Engineer: The target is an integrase family protein from Gammaproteobacteria: MAKSAYPTGVENHGGTLRIWFIYKGSRVRESLGVPDTPKNRKVAGELRASVCFSIKTGSFNYAAQFPDSPNLKRFGMESKEITVLELAE

The starting nanobody, numbered sequentially along its chain, is: EVQLVESGGGLVQPGRSLTLSCAASGFTVSDNMVGWYRQAPGKQRELVAAIEDEETAYIDSVRGRFTISRDNAKNSIYLQMNSLRPEDTALYYCARIEYYLSPFRFVIYWGQGTQVTVSS

Analyst: Every structure and binding outcome here is a prediction from a computed interface, not a measurement.

Engineer: Up, down or flat: how does A50M, in the binder's CDR2, affect predicted binding?

Analyst: Down. Ala50 rests against target Pro35, and with methionine there the complex has no reliable pose. The likely reason is that a methyl group fits beside the proline ring and a long side chain does not.

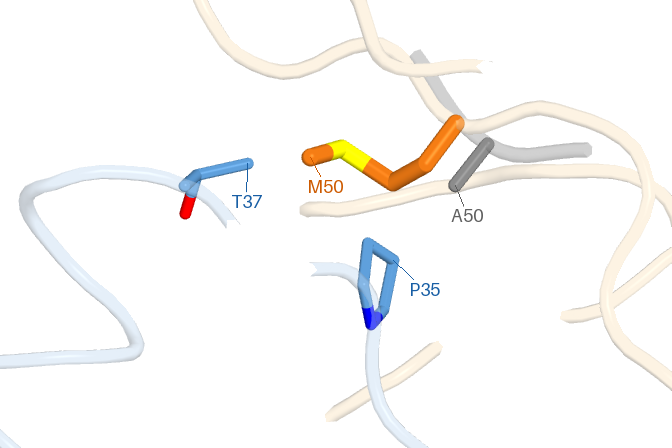
A50M is shown with target Pro35 and Thr37, with the old side chain gray, the new one orange and the target's residues blue. The close-ups each come from a single predicted structure, whose polar contacts are dashed; the text follows the consensus of the predictions, so the two can differ.

Engineer: Does R105Y, in CDR3, help or hurt modelled binding?

Analyst: It hurts. Arg105 only grazes target Leu47, Ala64 and Gln65, yet the tyrosine variant cannot be placed with confidence. Such light contacts do not explain the loss.

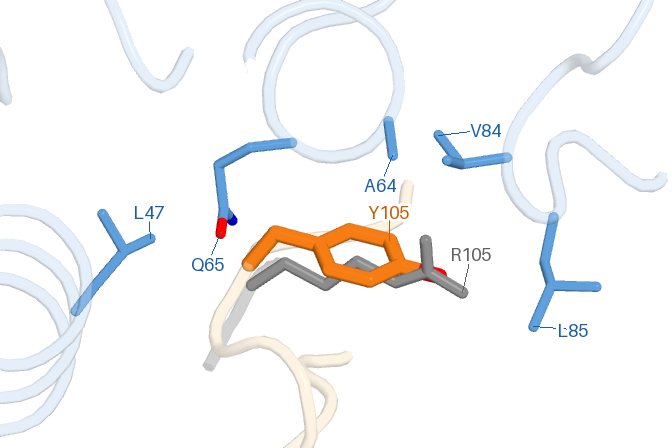
R105Y is shown with target Leu47, Ala64, Gln65, Val84 and Leu85.

Engineer: How does E52L, in CDR2, compare in affinity with the incumbent, the best design so far?

Analyst: It is predicted to fall short. Glu52 forms a salt bridge with target Lys39, while the leucine variant finds no dependable binding mode. Leucine cannot pair with a positive charge, which suggests that the bridge matters.

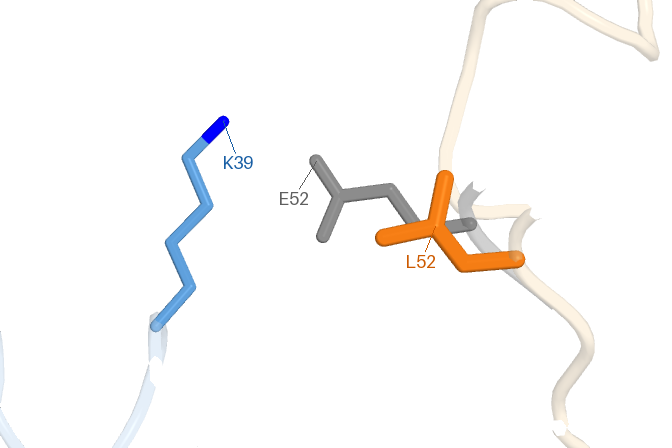
E52L is shown with target Lys39.

Engineer: If the incumbent acquires I97R in CDR3, which way is binding expected to move?

Analyst: Downward. Ile97 lies against target Val34 and Pro35, and no convincing complex emerges with arginine. A long, charged side chain is probably a poor partner for those two nonpolar residues.

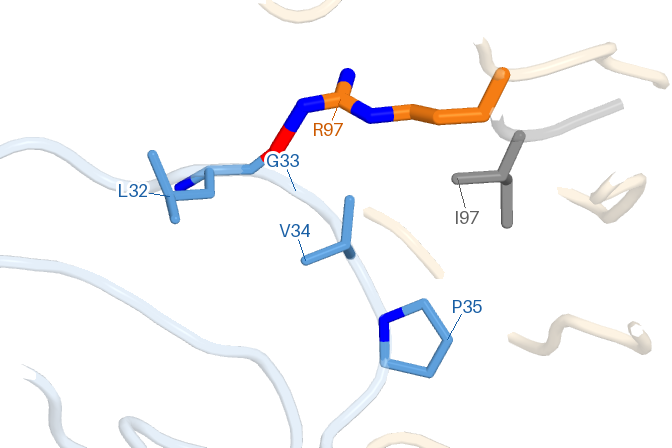
I97R is shown with target Leu32, Gly33, Val34 and Pro35.

Engineer: True or false: with M33L in CDR1, the binder no longer binds as well as the incumbent.

Analyst: False; it is predicted to bind about as well. Met33 touches target Pro35 and Asn40, and leucine keeps only Pro35. The Asn40 contact therefore looks dispensable. A tie is not carried forward, so the starting design remains the incumbent.

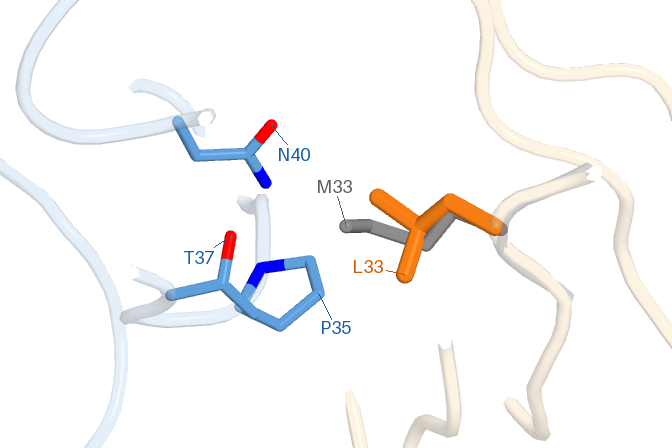
M33L is shown with target Pro35, Thr37 and Asn40.

Engineer: Is computed binding up, down or flat with F104E, in CDR3?

Analyst: Flat. Phe104 sits against target Glu46 and Leu47, and its backbone hydrogen-bonds to target Gln65. Glutamate keeps the Leu47 and Gln65 interactions and adds a hydrogen bond to the Leu47 backbone. The Glu46 contact goes, as does binder Tyr99's packing against target Lys39. Gains and losses may cancel.

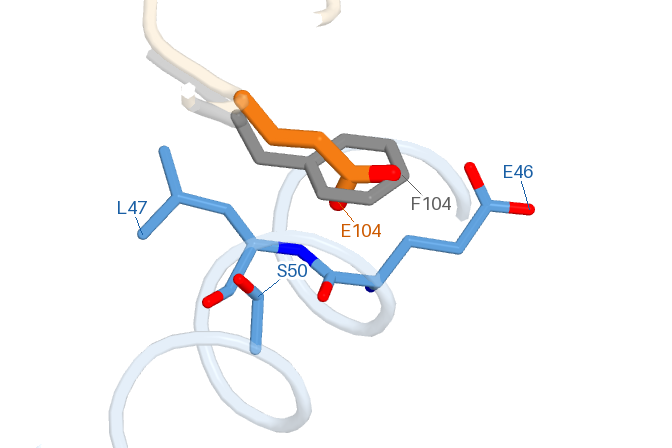
F104E is shown with target Glu46, Leu47 and Ser50.

Engineer: Does F104H help or hurt?

Analyst: Neither, in the prediction. Histidine keeps the contact with target Leu47 and the backbone bond to Gln65, and trades target Glu46 for Ser50. The position seems to accept quite different side chains.

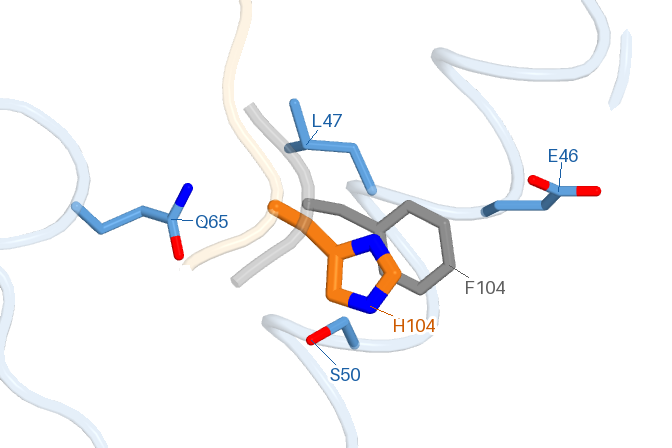
F104H is shown with target Glu46, Leu47, Ser50 and Gln65.

Engineer: How does I108R, in CDR3, compare with the incumbent?

Analyst: Its predicted affinity is a close match. Ile108 only brushes target Gly33 and Val34, whereas arginine hydrogen-bonds to the backbone of target Leu32. Binder Leu47 and Ala57 gain contacts with target Val34 and Pro35 respectively, but binder Ile97 loses Pro35. The rearrangement brings no clear advantage.

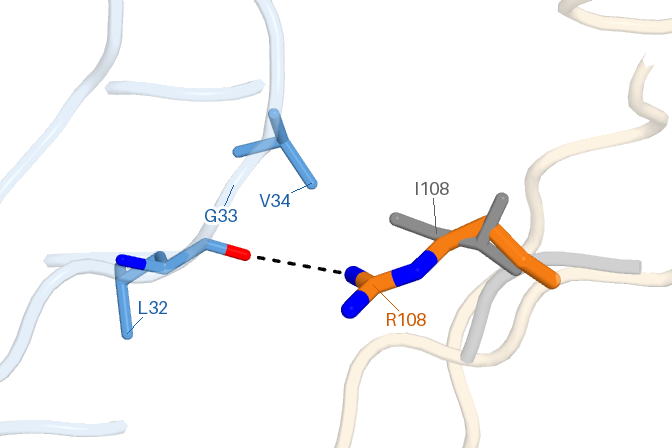
I108R is shown with target Leu32, Gly33 and Val34.

Engineer: Suppose CDR3 takes P103T. Where does modelled binding go?

Analyst: Probably nowhere. Pro103 has no consistent contact with the target, and threonine just reaches target Gln65. Binder Tyr99 comes away from target Lys39 and binder Phe104 from target Glu46, which suggests that neither contact is essential.

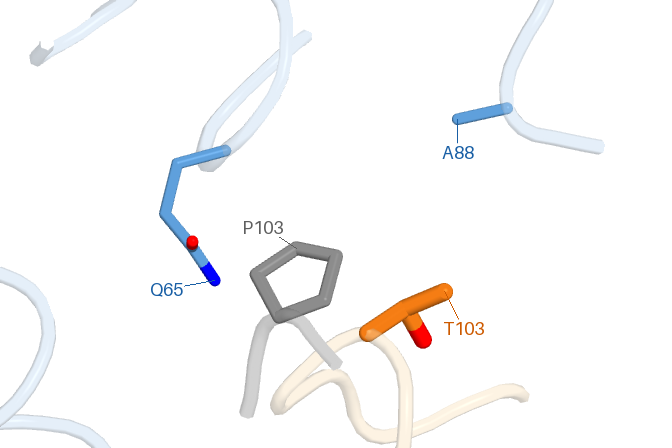
P103T is shown with target Gln65 and Ala88.

Engineer: True or false: I108Q leaves predicted binding weaker than the incumbent's.

Analyst: False; it is about the same. Glutamine replaces isoleucine's light touch on target Gly33 and Val34 with a hydrogen bond to the Gly33 backbone, while binder Ile97 loses target Pro35. As with arginine, the new bond may be offset by lost packing. The incumbent is still the starting design.

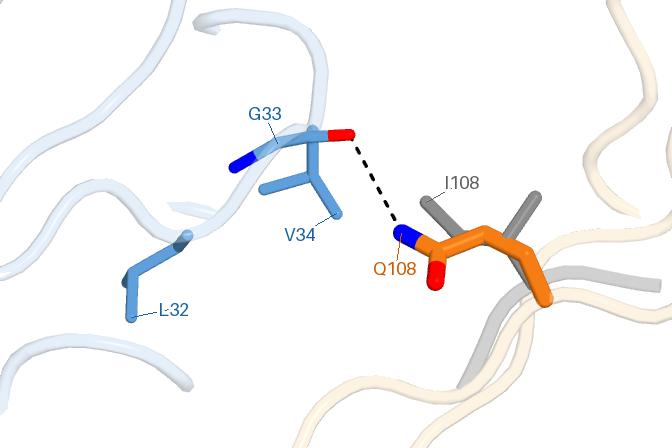
I108Q is shown with target Leu32, Gly33 and Val34.

Engineer: Up, down or flat for F106W, in CDR3?

Analyst: Up, as predicted binding goes, and this variant becomes the incumbent. Phe106 nestles among target Leu32, Val34, Asn40, Val43 and Ala44. Tryptophan keeps all of these and adds a hydrogen bond to Asn40. Its ring NH is a donor that phenylalanine lacks, a plausible source of the gain. New contacts from binder Glu55 to target Pro38 and from binder Ala57 to target Pro35 may also contribute.

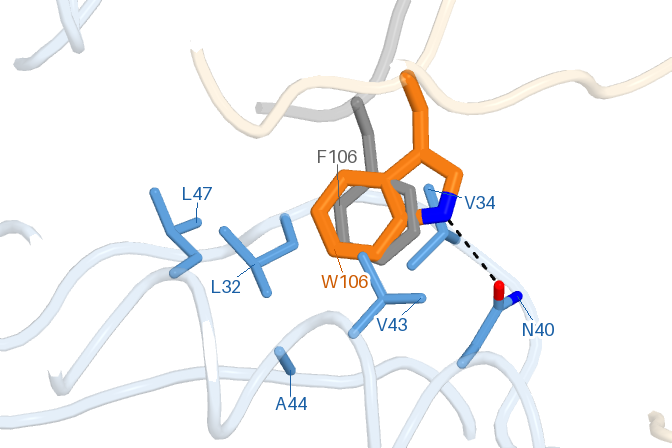
F106W is shown with target Leu32, Val34, Asn40, Val43, Ala44 and Leu47.

Engineer: With Trp106 in place, does F104L help or hurt?

Analyst: Neither; expected binding is about level. Phe104 now touches target Glu46, Leu47 and Ser50. Leucine holds the first two but gives up Ser50 and the backbone bond to target Gln65. Neither the aromatic ring nor that bond appears necessary here, and the incumbent stands.

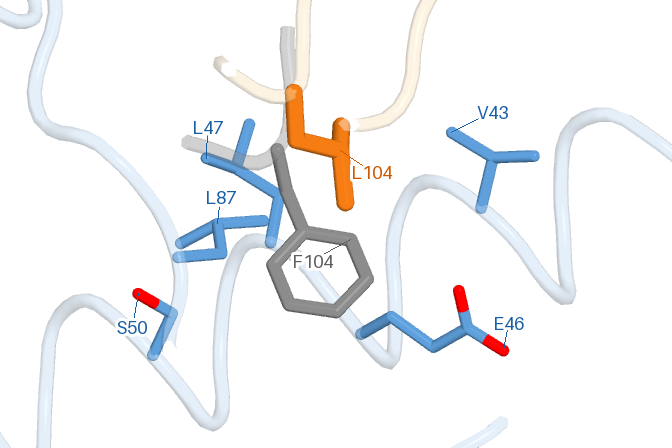
F104L is shown with target Val43, Glu46, Leu47, Ser50 and Leu87.

Engineer: How does I59L, in CDR2, measure up against the incumbent?

Analyst: It falls short in predicted affinity. Ile59 skims target Gly14, Gly15 and Thr16, while leucine skims only Gly14, and the binder shifts. Binder Ile97 gains target Val34, but binder Asp60 loses a backbone-to-backbone hydrogen bond with Gly14, and the contacts of Glu55 and Ala57 with the target's prolines disappear. Merely moving a side-chain branch seems enough to change how this stretch sits.

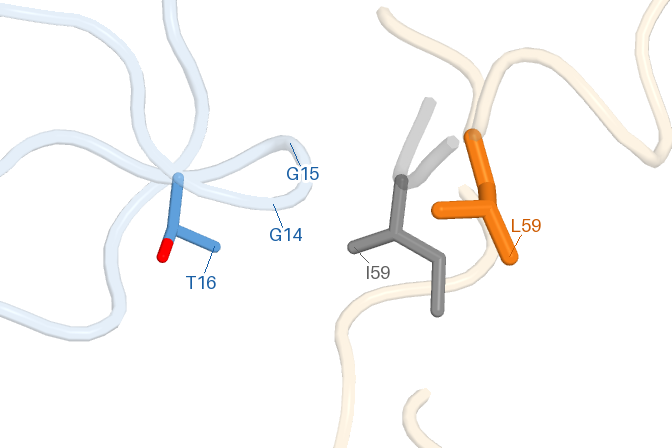
I59L is shown with target Gly14, Gly15 and Thr16.

Engineer: If the incumbent takes I108F, which direction does computed binding move?

Analyst: Upward, so Phe108 joins Trp106 in the incumbent. In this background Ile108 makes no stable contact, and phenylalanine lightly touches target Gly33 and Val34. A flat ring may cover the backbone around a glycine well, but contacts this faint do not fully explain the gain.

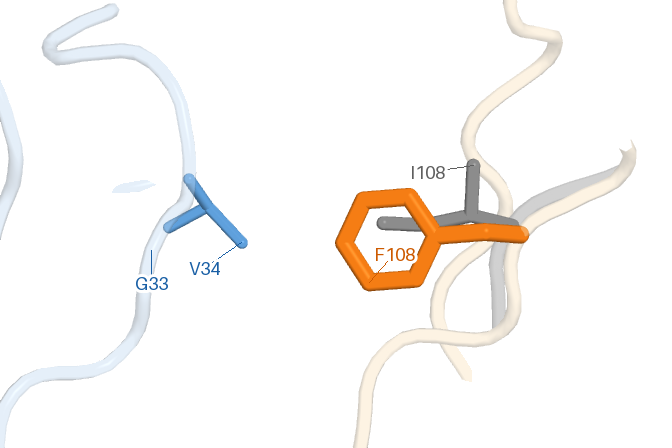
I108F is shown with target Gly33 and Val34.

Engineer: True or false: with P103L, the binder binds less well than the incumbent.

Analyst: False; it is expected to bind about equally. Neither proline nor leucine engages the target consistently, and binder Phe104 again loses target Glu46 at no evident cost. Pro103 stays.

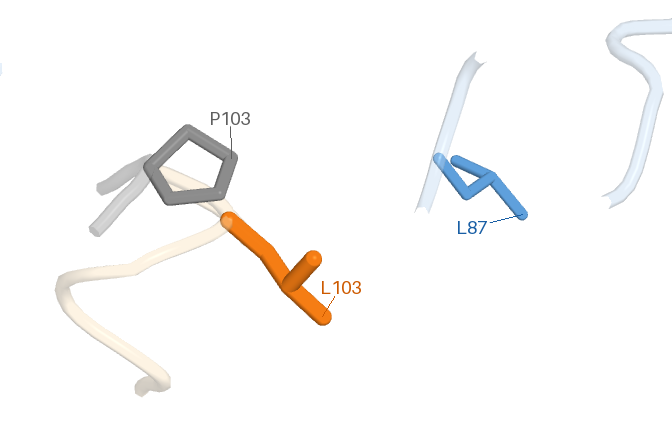
P103L is shown with target Leu87.

Engineer: Does Y99A, in CDR3, send predicted binding up or down, or leave it flat?

Analyst: Flat. Tyr99 leans on target Val43, while alanine only grazes target Lys39, Asn40 and Val43. The ring apparently contributes little in this pose, but removing it gains nothing, so Tyr99 is kept.

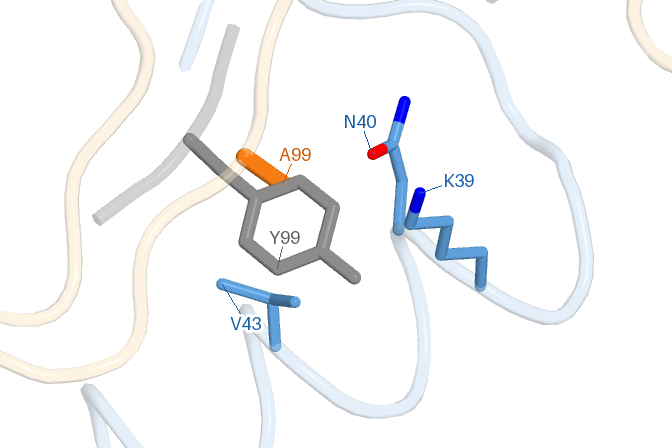
Y99A is shown with target Lys39, Asn40 and Val43.

Engineer: Does M33W, in CDR1, help or hurt?

Analyst: It hurts predicted binding severely. Met33 fits against target Pro35 and Asn40, and the tryptophan variant has no trustworthy pose. Since leucine is tolerated in the starting design, the trouble is probably the bulk of a rigid double ring.

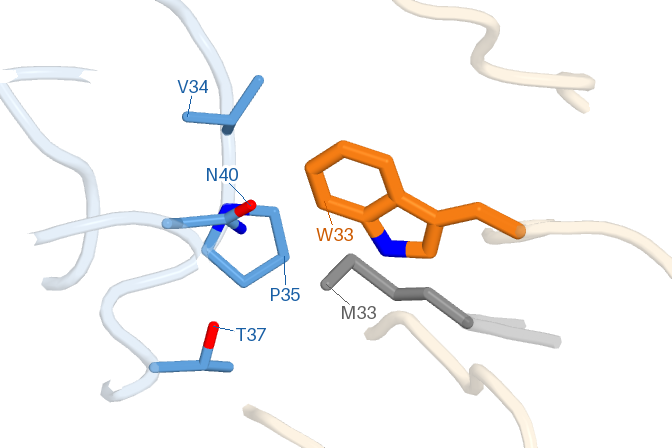
M33W is shown with target Val34, Pro35, Thr37 and Asn40.

Engineer: How does A57M, in CDR2, compare with the incumbent?

Analyst: Its modelled affinity is lower. Ala57 sits against target Pro35, whereas methionine makes only glancing contact with target Gly15, Pro35 and Asp36. Binder Phe108 settles onto target Gly33 and Val34, but binder Met33 loses target Asn40, and binder Asp60 loses its packing and backbone bond with target Gly14. As at position 50, a longer side chain seems to spoil a close fit.

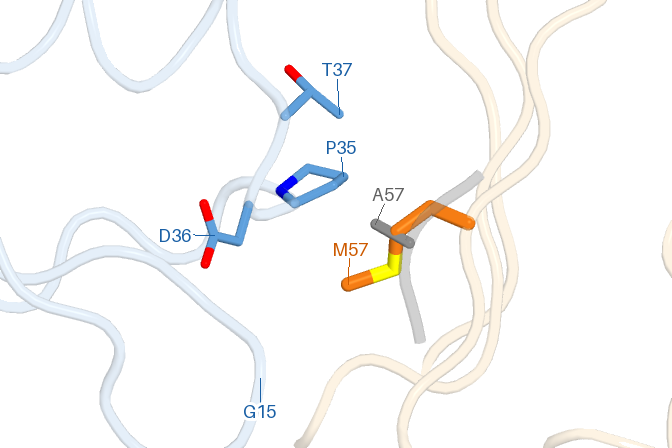
A57M is shown with target Gly15, Pro35, Asp36 and Thr37.

Engineer: Suppose the incumbent acquires W106N in CDR3. Which way is binding expected to move?

Analyst: Upward, and the edit is kept. Trp106 contacts target Leu32, Val34, Asn40, Val43 and Ala44 and hydrogen-bonds to Asn40. Asparagine exchanges all that for a hydrogen bond to the Leu32 backbone, and the binder repositions.

Binder Glu55 now meets target Thr37 and bonds to the backbone of target Lys39, and binder Ala57 reaches target Asp36. Meanwhile binder Met33 leaves target Asn40, and binder Tyr37 and Asp60 lose their bonds to the backbone of target Gly33 and Gly14. The gain may belong to the new pose as a whole more than to asparagine's own bond.

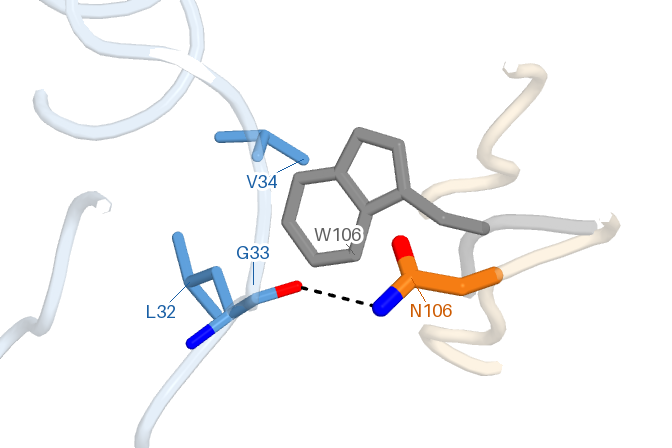
W106N is shown with target Leu32, Gly33 and Val34, with the old binder laid onto the new pose.

Engineer: Which design is best overall?

Analyst: The one with Asn106 and Phe108, reached through F106W, I108F and W106N. It is predicted to bind far better than the start, with moderate confidence in its interface. Its sequence is: EVQLVESGGGLVQPGRSLTLSCAASGFTVSDNMVGWYRQAPGKQRELVAAIEDEETAYIDSVRGRFTISRDNAKNSIYLQMNSLRPEDTALYYCARIEYYLSPFRNVFYWGQGTQVTVSS

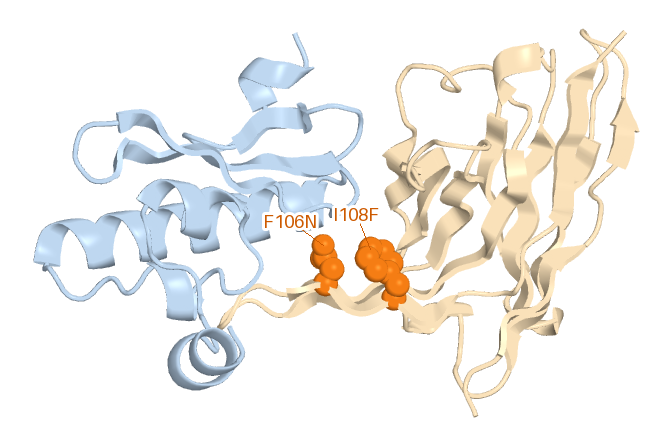
The whole final complex is shown with the target pale blue, the binder pale orange and the side chains that differ from the start as orange spheres.

Engineer: What does this target want from a binder?

Analyst: The predictions favor a close nonpolar fit around target Pro35, supplied by binder Met33, Leu47, Ala50 and Ala57. That means alanine over methionine at 50 and 57, and methionine or leucine at 33. They also favor an acidic residue at 52, facing target Lys39.

At binder position 106, both side chains that can hydrogen-bond come out ahead of phenylalanine, with asparagine best in a shifted pose and alongside Phe108. At 108, phenylalanine is preferred to isoleucine.

Binder positions 99, 103 and 104 tolerate the edits tried, but that evidence predates the final shift. In the final pose, Tyr99 contacts target Val34, Asn40 and Val43, Pro103 meets target Pro67, Phe104 lies against target Leu32 and Phe66, and Arg105 forms a salt bridge with target Asp68, so the tolerance may not carry over.

The predictions argue against extra bulk around target Pro35, above all tryptophan at binder position 33, and against leucine at 52 or 59, arginine at 97 and tyrosine at 105.